# Shaping a minibinder against a Spirochaetota response regulator

Our target is a DNA-binding response regulator from an unclassified Spirochaetota bacterium. The site combines a helical surface with neighbouring strands and the loop between them.

Here is the target sequence: MQFRKKILIIDDDKKLTEIIEKYFSQYEFDVEVANDGNGIDNIIKQKKPDVILLDVMLPDRNGFDLLREIQKEHSIPIIMLTAKGDEVDKVIGLELGASDYVTKPFSVRELIARIRSVLRRSNLNAYDLKAKNELVYGTLKIIPDRRSIEIDDKELELTKTEFDLLYLLASNPNKTFTREDLLKIVSDRDYAIFDRSIDMHISHLRNKLKMQNPPYCTIKTVWGSGYRFEINEKPI

And here is our starting point, a helical minibinder of 75 residues: SSEFLKRFYRAGKQAHDEGILDDDYAGFLMGVYDYLKAREDALSEAELESIARAQARQIFADDPDALRKFFALLQ

Predicted complex (target, then binder):
């Protein structure tokens, strides 16, 4: 059986939380509601939500203070719900470690799309924690114990980020990963910055893979989709 | 949906298919597209185009011929 994802919404607007609870039940989500900021740590421990929706404006406390408290004890992704025109709150939320935020008013479908995006990023992080085996593709050997590669029996050192990206891609040959999927390896914060570090790391990996003679595998750019580790059927 | 971003997507795809963009340049421009696409409802068409062109100039700083060819397709 496929499991439903658990959402905790912390918002004092009972009309909004009832709408969310009703509509989200039609999707893969179960919703728990807290109408104030009290006892949130206990609710998290008991209900174990996969994502938290947190209103900035709560009756008894600032939602940013609650964000800090939750982040201190828990690694659950948090989406902030904020009022229109509060750009300062956007900056503060992201600096404090919120995974995303949504300006009120929003559609249910918009909110669901953002929740799915945040959960997809968390899934990639969980995948990376699994036990890792050595991978061999022609003369390329990917060695998790040393976080390095060998090409034609010559060892090349990789940065932590380069290795993690290569290992994810090479563990799933011919699968296209979006740039958003890969951002979890480098950072899961701040979609507002033009962080080209993913693309730079991929470029550096490609240059190292060009040391193969003949070339057996490469990392391809798939326009509009992302990056893919590709095994060439016939070495040149 | 943004008409500029549709043109940007088509121009990038065509430039990649024609070899104007190698896989590295295509990856960098795809990053610009993804960033702007996520924000298309928050930015005007003029803002989208201004940001896209500024980023392309940075990406192609060492290849002005590729920049000119890509901008021609973006028309």

Every structure and outcome here is computed rather than measured: we judge binding from predicted complexes and how their interfaces score. Each variant is built on, and compared with, the best design so far, which I call the reference. Residues numbered up to 75 are the binder's; higher numbers are the target's.

## The helical surface and the adjoining strand

We begin in binder helix 2 with Phe28→Leu. The phenylalanine lies against the target's Arg196, Asp199 and Met200. This variant scores below the reference. Leucine keeps only Asp199, so in this setting the smaller side chain probably covers too little surface.

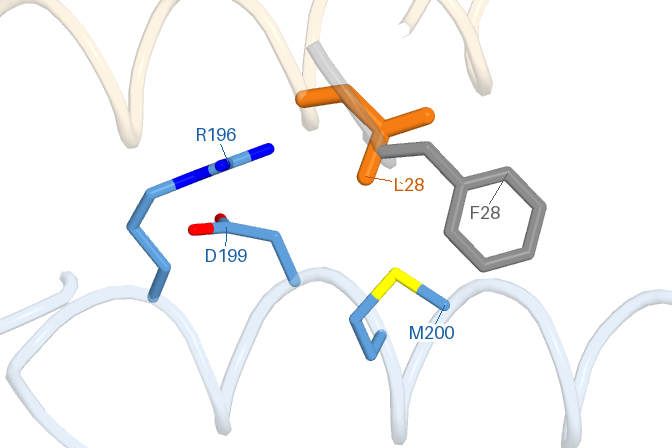
Phe28→Leu beside Arg196, Asp199 and Met200, with the old side chain gray, the new one orange and target residues blue. In every panel, a dashed line is a polar contact in that particular model; some don't hold up in repeat predictions, and the text doesn't count them.

Now take Phe28→Asn together with His16→Phe, which replaces a helix 1 residue touching Thr221. The predicted effect is negative. Phe16 adds Trp223 and Asn28 hydrogen-bonds to Ser203, but the old ring's contacts vanish, and binder Met30 loses Gly226 and Tyr227. Those losses may outweigh the gains.

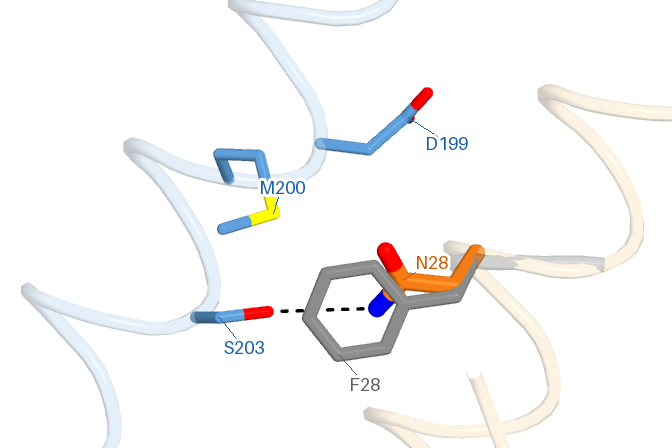
Phe28→Asn near Asp199, Met200 and Ser203, with the old binder laid onto the new pose.

Next come Asp23→Glu and Gln55→Phe. Asp23, in helix 2, forms a salt bridge with Lys220 and touches Arg206 and Thr221; Gln55, in helix 3, meets Phe194 and hydrogen-bonds to Arg196. By the score, the pair is inferior. Glu23 moves its salt bridge to Arg206 and adds hydrogen bonds, while Phe55 rests against Glu95 instead. Losing the Arg196 bond may matter, but we cannot separate the swaps.

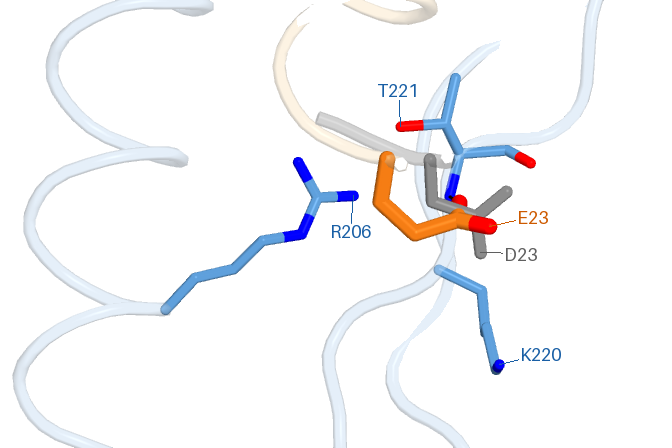
Asp23→Glu among Arg206, Lys220 and Thr221, with the old binder laid onto the new pose.

## Around the Trp223 loop

Still on the starting design, we try Tyr9→Phe in helix 1. The tyrosine leans on Trp223 and Gly224, with a backbone hydrogen bond to Trp223. The variant is more likely to bind, by the model, and becomes the reference. Those contacts survive, but the pose shifts: Met30 gains Thr221, and Gln55 leaves Phe194. Perhaps dropping the hydroxyl lets the binder settle more comfortably.

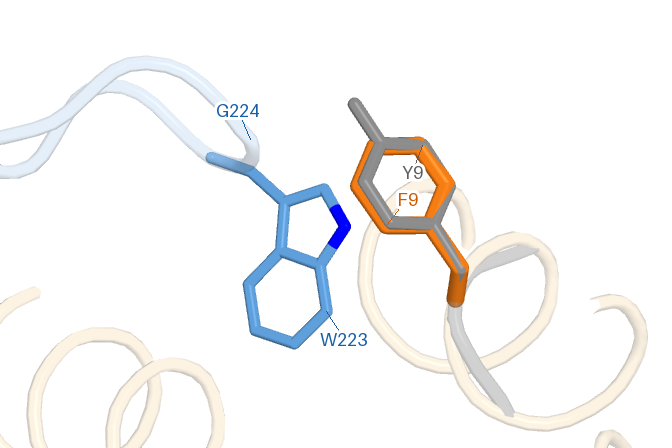
Tyr9→Phe beside Trp223 and Gly224, with the old binder laid onto the new pose.

What about Asp34→Phe with Tyr35→Met, both in helix 2? Asp34 forms a salt bridge with Arg179, and Tyr35 touches Phe194. This variant scores above the reference, so both swaps carry forward. Phe34 lies against Arg179 and Gly224, while Met35 only grazes Phe194. Elsewhere, Asp23 gains a hydrogen bond to the Thr221 backbone and Ala26 loses Trp223. An aromatic ring can sit well against arginine, which may help, although neither swap is tested alone.

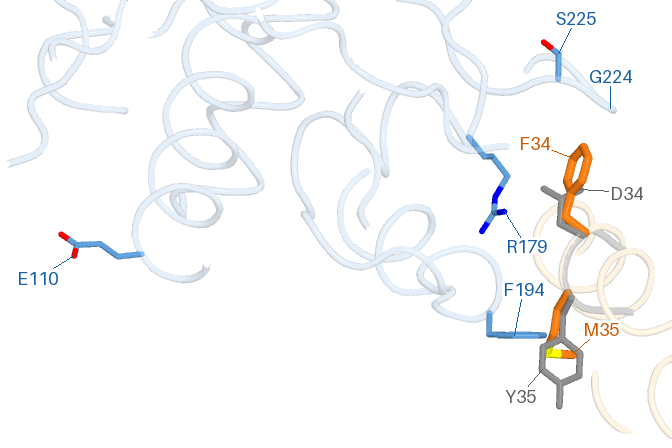
Asp34→Phe and Tyr35→Met with Glu110, Arg179, Phe194, Gly224 and Ser225.

Back in helix 1, we pair Gly12→Asp with His16→Tyr. The glycine just brushes Trp223, and the histidine contacts Thr221. The predicted effect is strongly negative. The model cannot place the binder reliably, so we have no new contacts to read. Crowding near the loop is one possible cause.

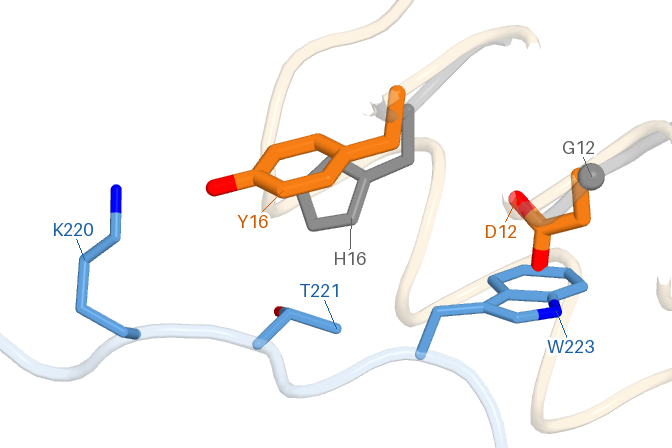
His16→Tyr and Gly12→Asp laid onto the earlier pose, near Lys220, Thr221 and Trp223.

Consider Phe9→Val with Lys13→Trp. Both old residues touch Trp223, and Phe9 also reaches Gly224. Here the design scores far below the reference. Trp13 still meets Trp223, but Val9 hardly does, and its backbone hydrogen bond is gone. Added contacts from Ala26 to Trp223 and Ala38 to Phe194 do not compensate. The lost bond is a plausible cause, as is the bulky tryptophan.

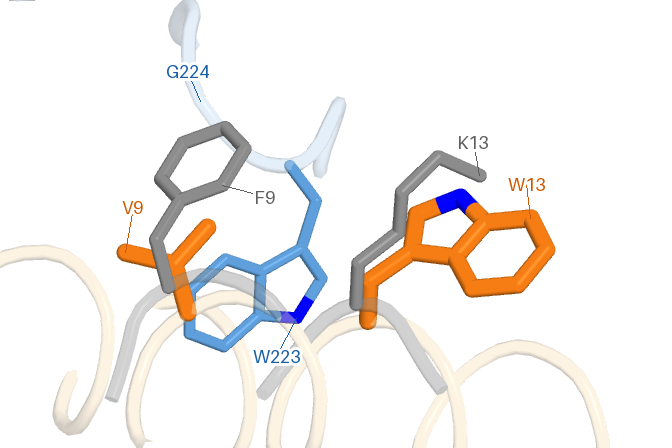
Phe9→Val and Lys13→Trp beside Trp223 and Gly224.

## Beside Arg196

Val32→Ala and Ile59→Val shorten two side chains that only skim Arg196. The score is essentially unchanged, and we keep the reference. Ala32 still skims the arginine, while Val59 has no consistent partner, suggesting that these contacts contribute little.

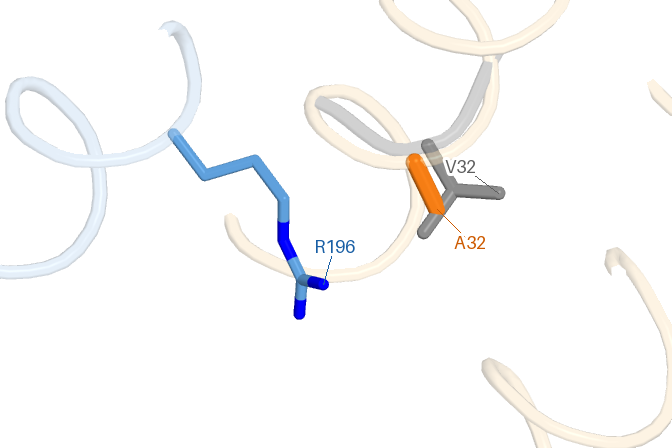
Val32→Ala next to Arg196.

## Between Arg179 and the loop

Now Phe9→Tyr restores the original residue by Trp223 and Gly224, alongside Met30→Ile. From helix 2, Met30 touches Arg179 and the whole stretch from Trp223 to Tyr227. By the model, this variant is far less likely to bind. No dependable pose emerges. Since tyrosine allowed a pose earlier, suspicion falls on isoleucine, which branches near the backbone and may not fit where flexible methionine does.

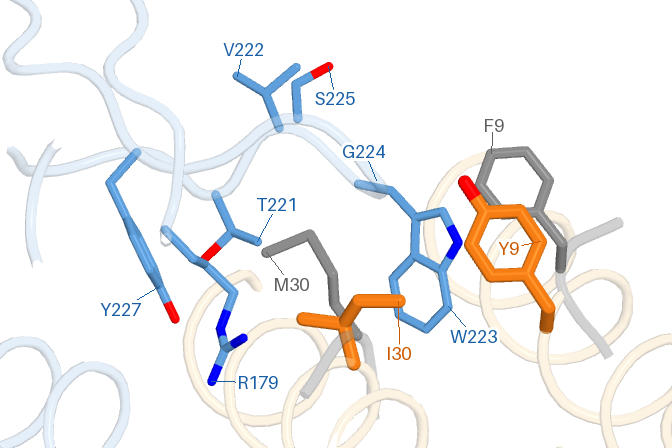
Met30→Ile and Phe9→Tyr with Arg179, Thr221 through Ser225, and Tyr227.

We also try Met30→Phe, with Leu29→Ile at a neighbour that contacts Trp223. The result is greatly inferior by the score. Ile29 keeps Trp223, but Phe30 misses Ser225, Gly226 and Tyr227. Asp23 loses its packing against Arg206 and a bond to the Thr221 backbone, and Phe34 loses Gly224. The rigid ring may be unseating the helix, though Ile29 could contribute.

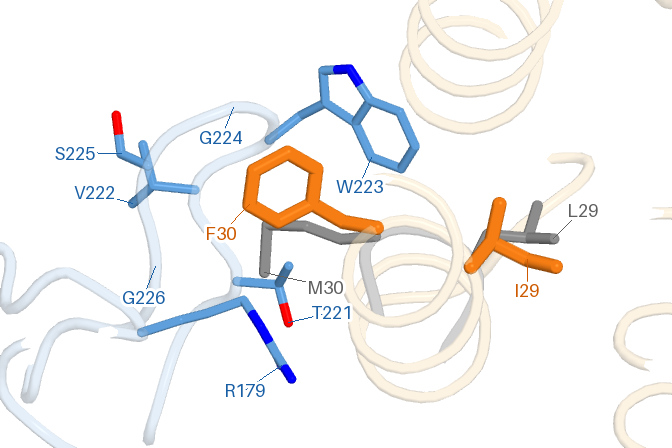
Met30→Phe and Leu29→Ile with Arg179 and Thr221 through Gly226.

## The Met200 and Ser203 patch

Our next variant combines Tyr25→Gln with Phe28→Leu in helix 2. Tyr25 has no lasting target contact, and Phe28 now touches Asp199, Met200 and Ser203. The predicted effect is positive, and both swaps enter the reference. Gln25 likewise lacks a steady partner, while Leu28 meets Met200 and Ser203. Gly27 gains a backbone hydrogen bond to Tyr227, and packing against Arg206 passes from Asp23 to Asp24.

Remember that leucine alone scores below the starting design. The helix may now sit differently, whether because of Gln25 or the swaps already adopted.

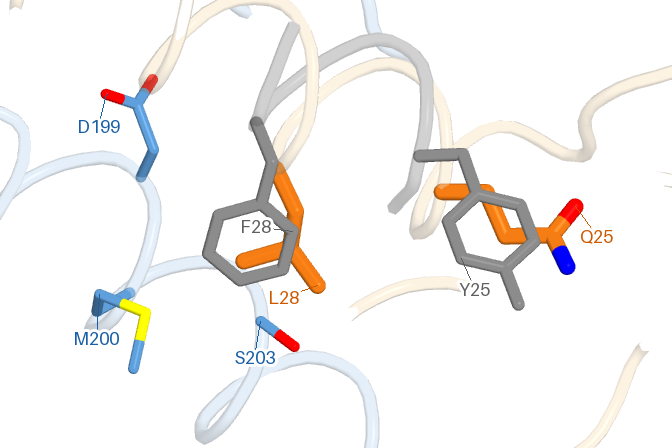
Phe28→Leu and Tyr25→Gln with Asp199, Met200 and Ser203.

## Where helix 1 faces Trp223

Phe8→Tyr adds a hydroxyl to a ring at the fringe of Trp223. It scores about level with the reference and is not kept. The tyrosine stays just as peripheral, which probably explains why.

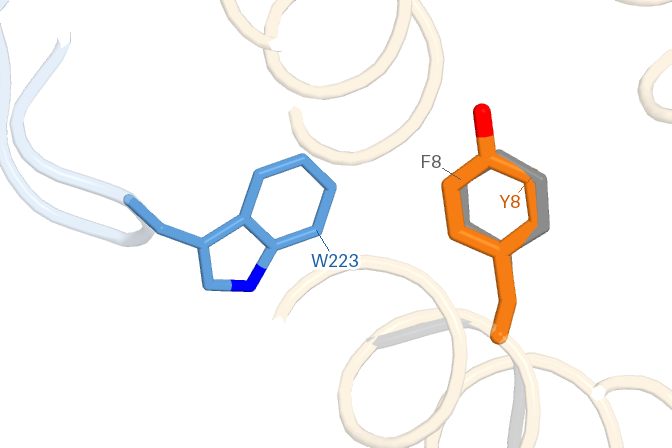
Phe8→Tyr near Trp223, with the old binder laid onto the new pose.

Phe9→Asp replaces the ring against Trp223 and Gly224 with a small, charged group. The predicted effect is neutral, and Phe9 stays. Asp9 retains the backbone hydrogen bond and adds another hydrogen bond to Trp223, which may offset the lost packing. So the model does not require a ring here.

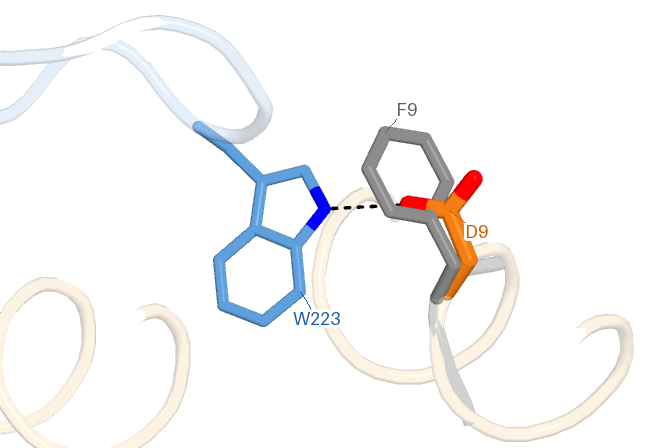
Phe9→Asp beside Trp223, with the old binder laid onto the new pose.

Then we have Gly12→Ile, alone, where glycine lightly touches Trp223. The variant scores far below the reference. The model finds no trustworthy placement, as with the variant containing Asp12. Together, these suggest there is little room for a side chain here.

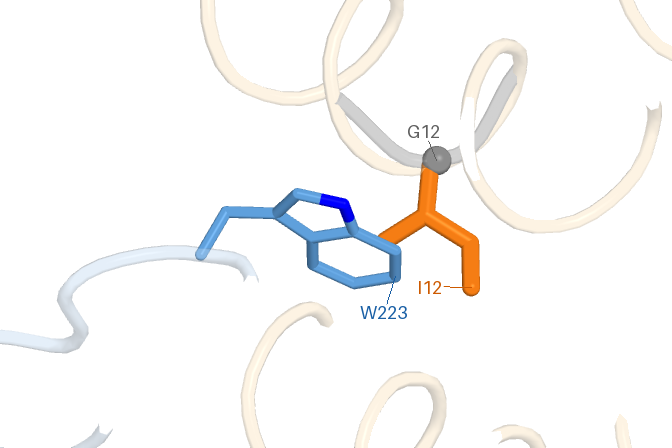
Gly12→Ile laid onto the earlier pose, near Trp223.

## Along Lys220 and Thr221

Take Asp23→Glu by itself. The aspartate pairs with Lys220 and has backbone-mediated hydrogen bonds with Arg206 and Thr221. By the model, binding is about equally likely, so Asp23 remains. Glu23 preserves those hydrogen bonds, and Gly27 gains one to Thr221, but the Lys220 salt bridge disappears, as does the one between Asp24 and Arg206. The hydrogen bonding may matter more than the exact charge pairing.

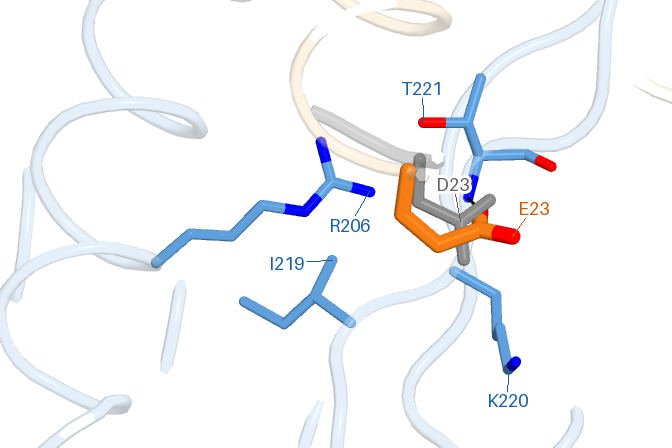
Asp23→Glu with Arg206, Ile219, Lys220 and Thr221.

## The whole interface

The best design carries Tyr9→Phe, Tyr25→Gln, Phe28→Leu, Asp34→Phe and Tyr35→Met. It scores far above the start, with a confidently predicted interface.

Its sequence is: SSEFLKRFFRAGKQAHDEGILDDDQAGLLMGVYFMLKAREDALSEAELESIARAQARQIFADDPDALRKFFALLQ

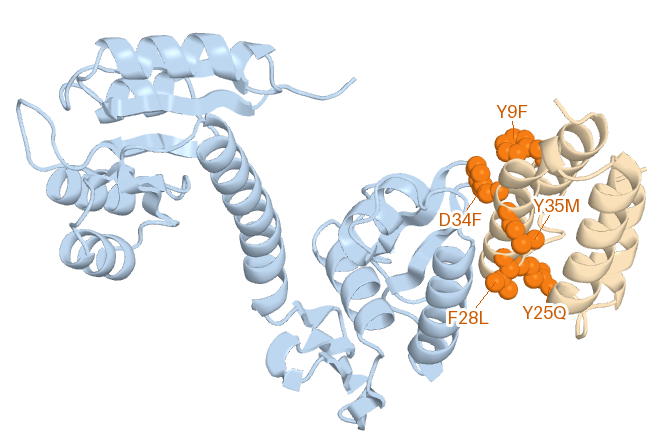
The final complex, with the target pale blue, the binder pale orange and side chains that differ from the start as orange spheres.

So what does this target want? The predictions favor a close fit around its Trp223 loop, supplied by binder Phe9, Lys13, Leu29 and a flexible Met30 reaching from Arg179 to Tyr227. At position 9, phenylalanine and aspartate fare similarly, and both keep the backbone hydrogen bond.

Beside the loop, they favor aspartate or glutamate at 23 bonding to Thr221, with Asp24 engaging Ser203 and Arg206, and Gln55 bonding to Arg196. Aromatic Phe34 against Arg179 is favored together with Met35, and nonpolar Leu28 against Met200 together with Gln25.

The predictions argue against replacing Gly12 with something bulky. With less certainty, because those swaps come in pairs, they also discourage branched or aromatic residues at 30, valine at 9 with tryptophan at 13, and larger rings in place of His16.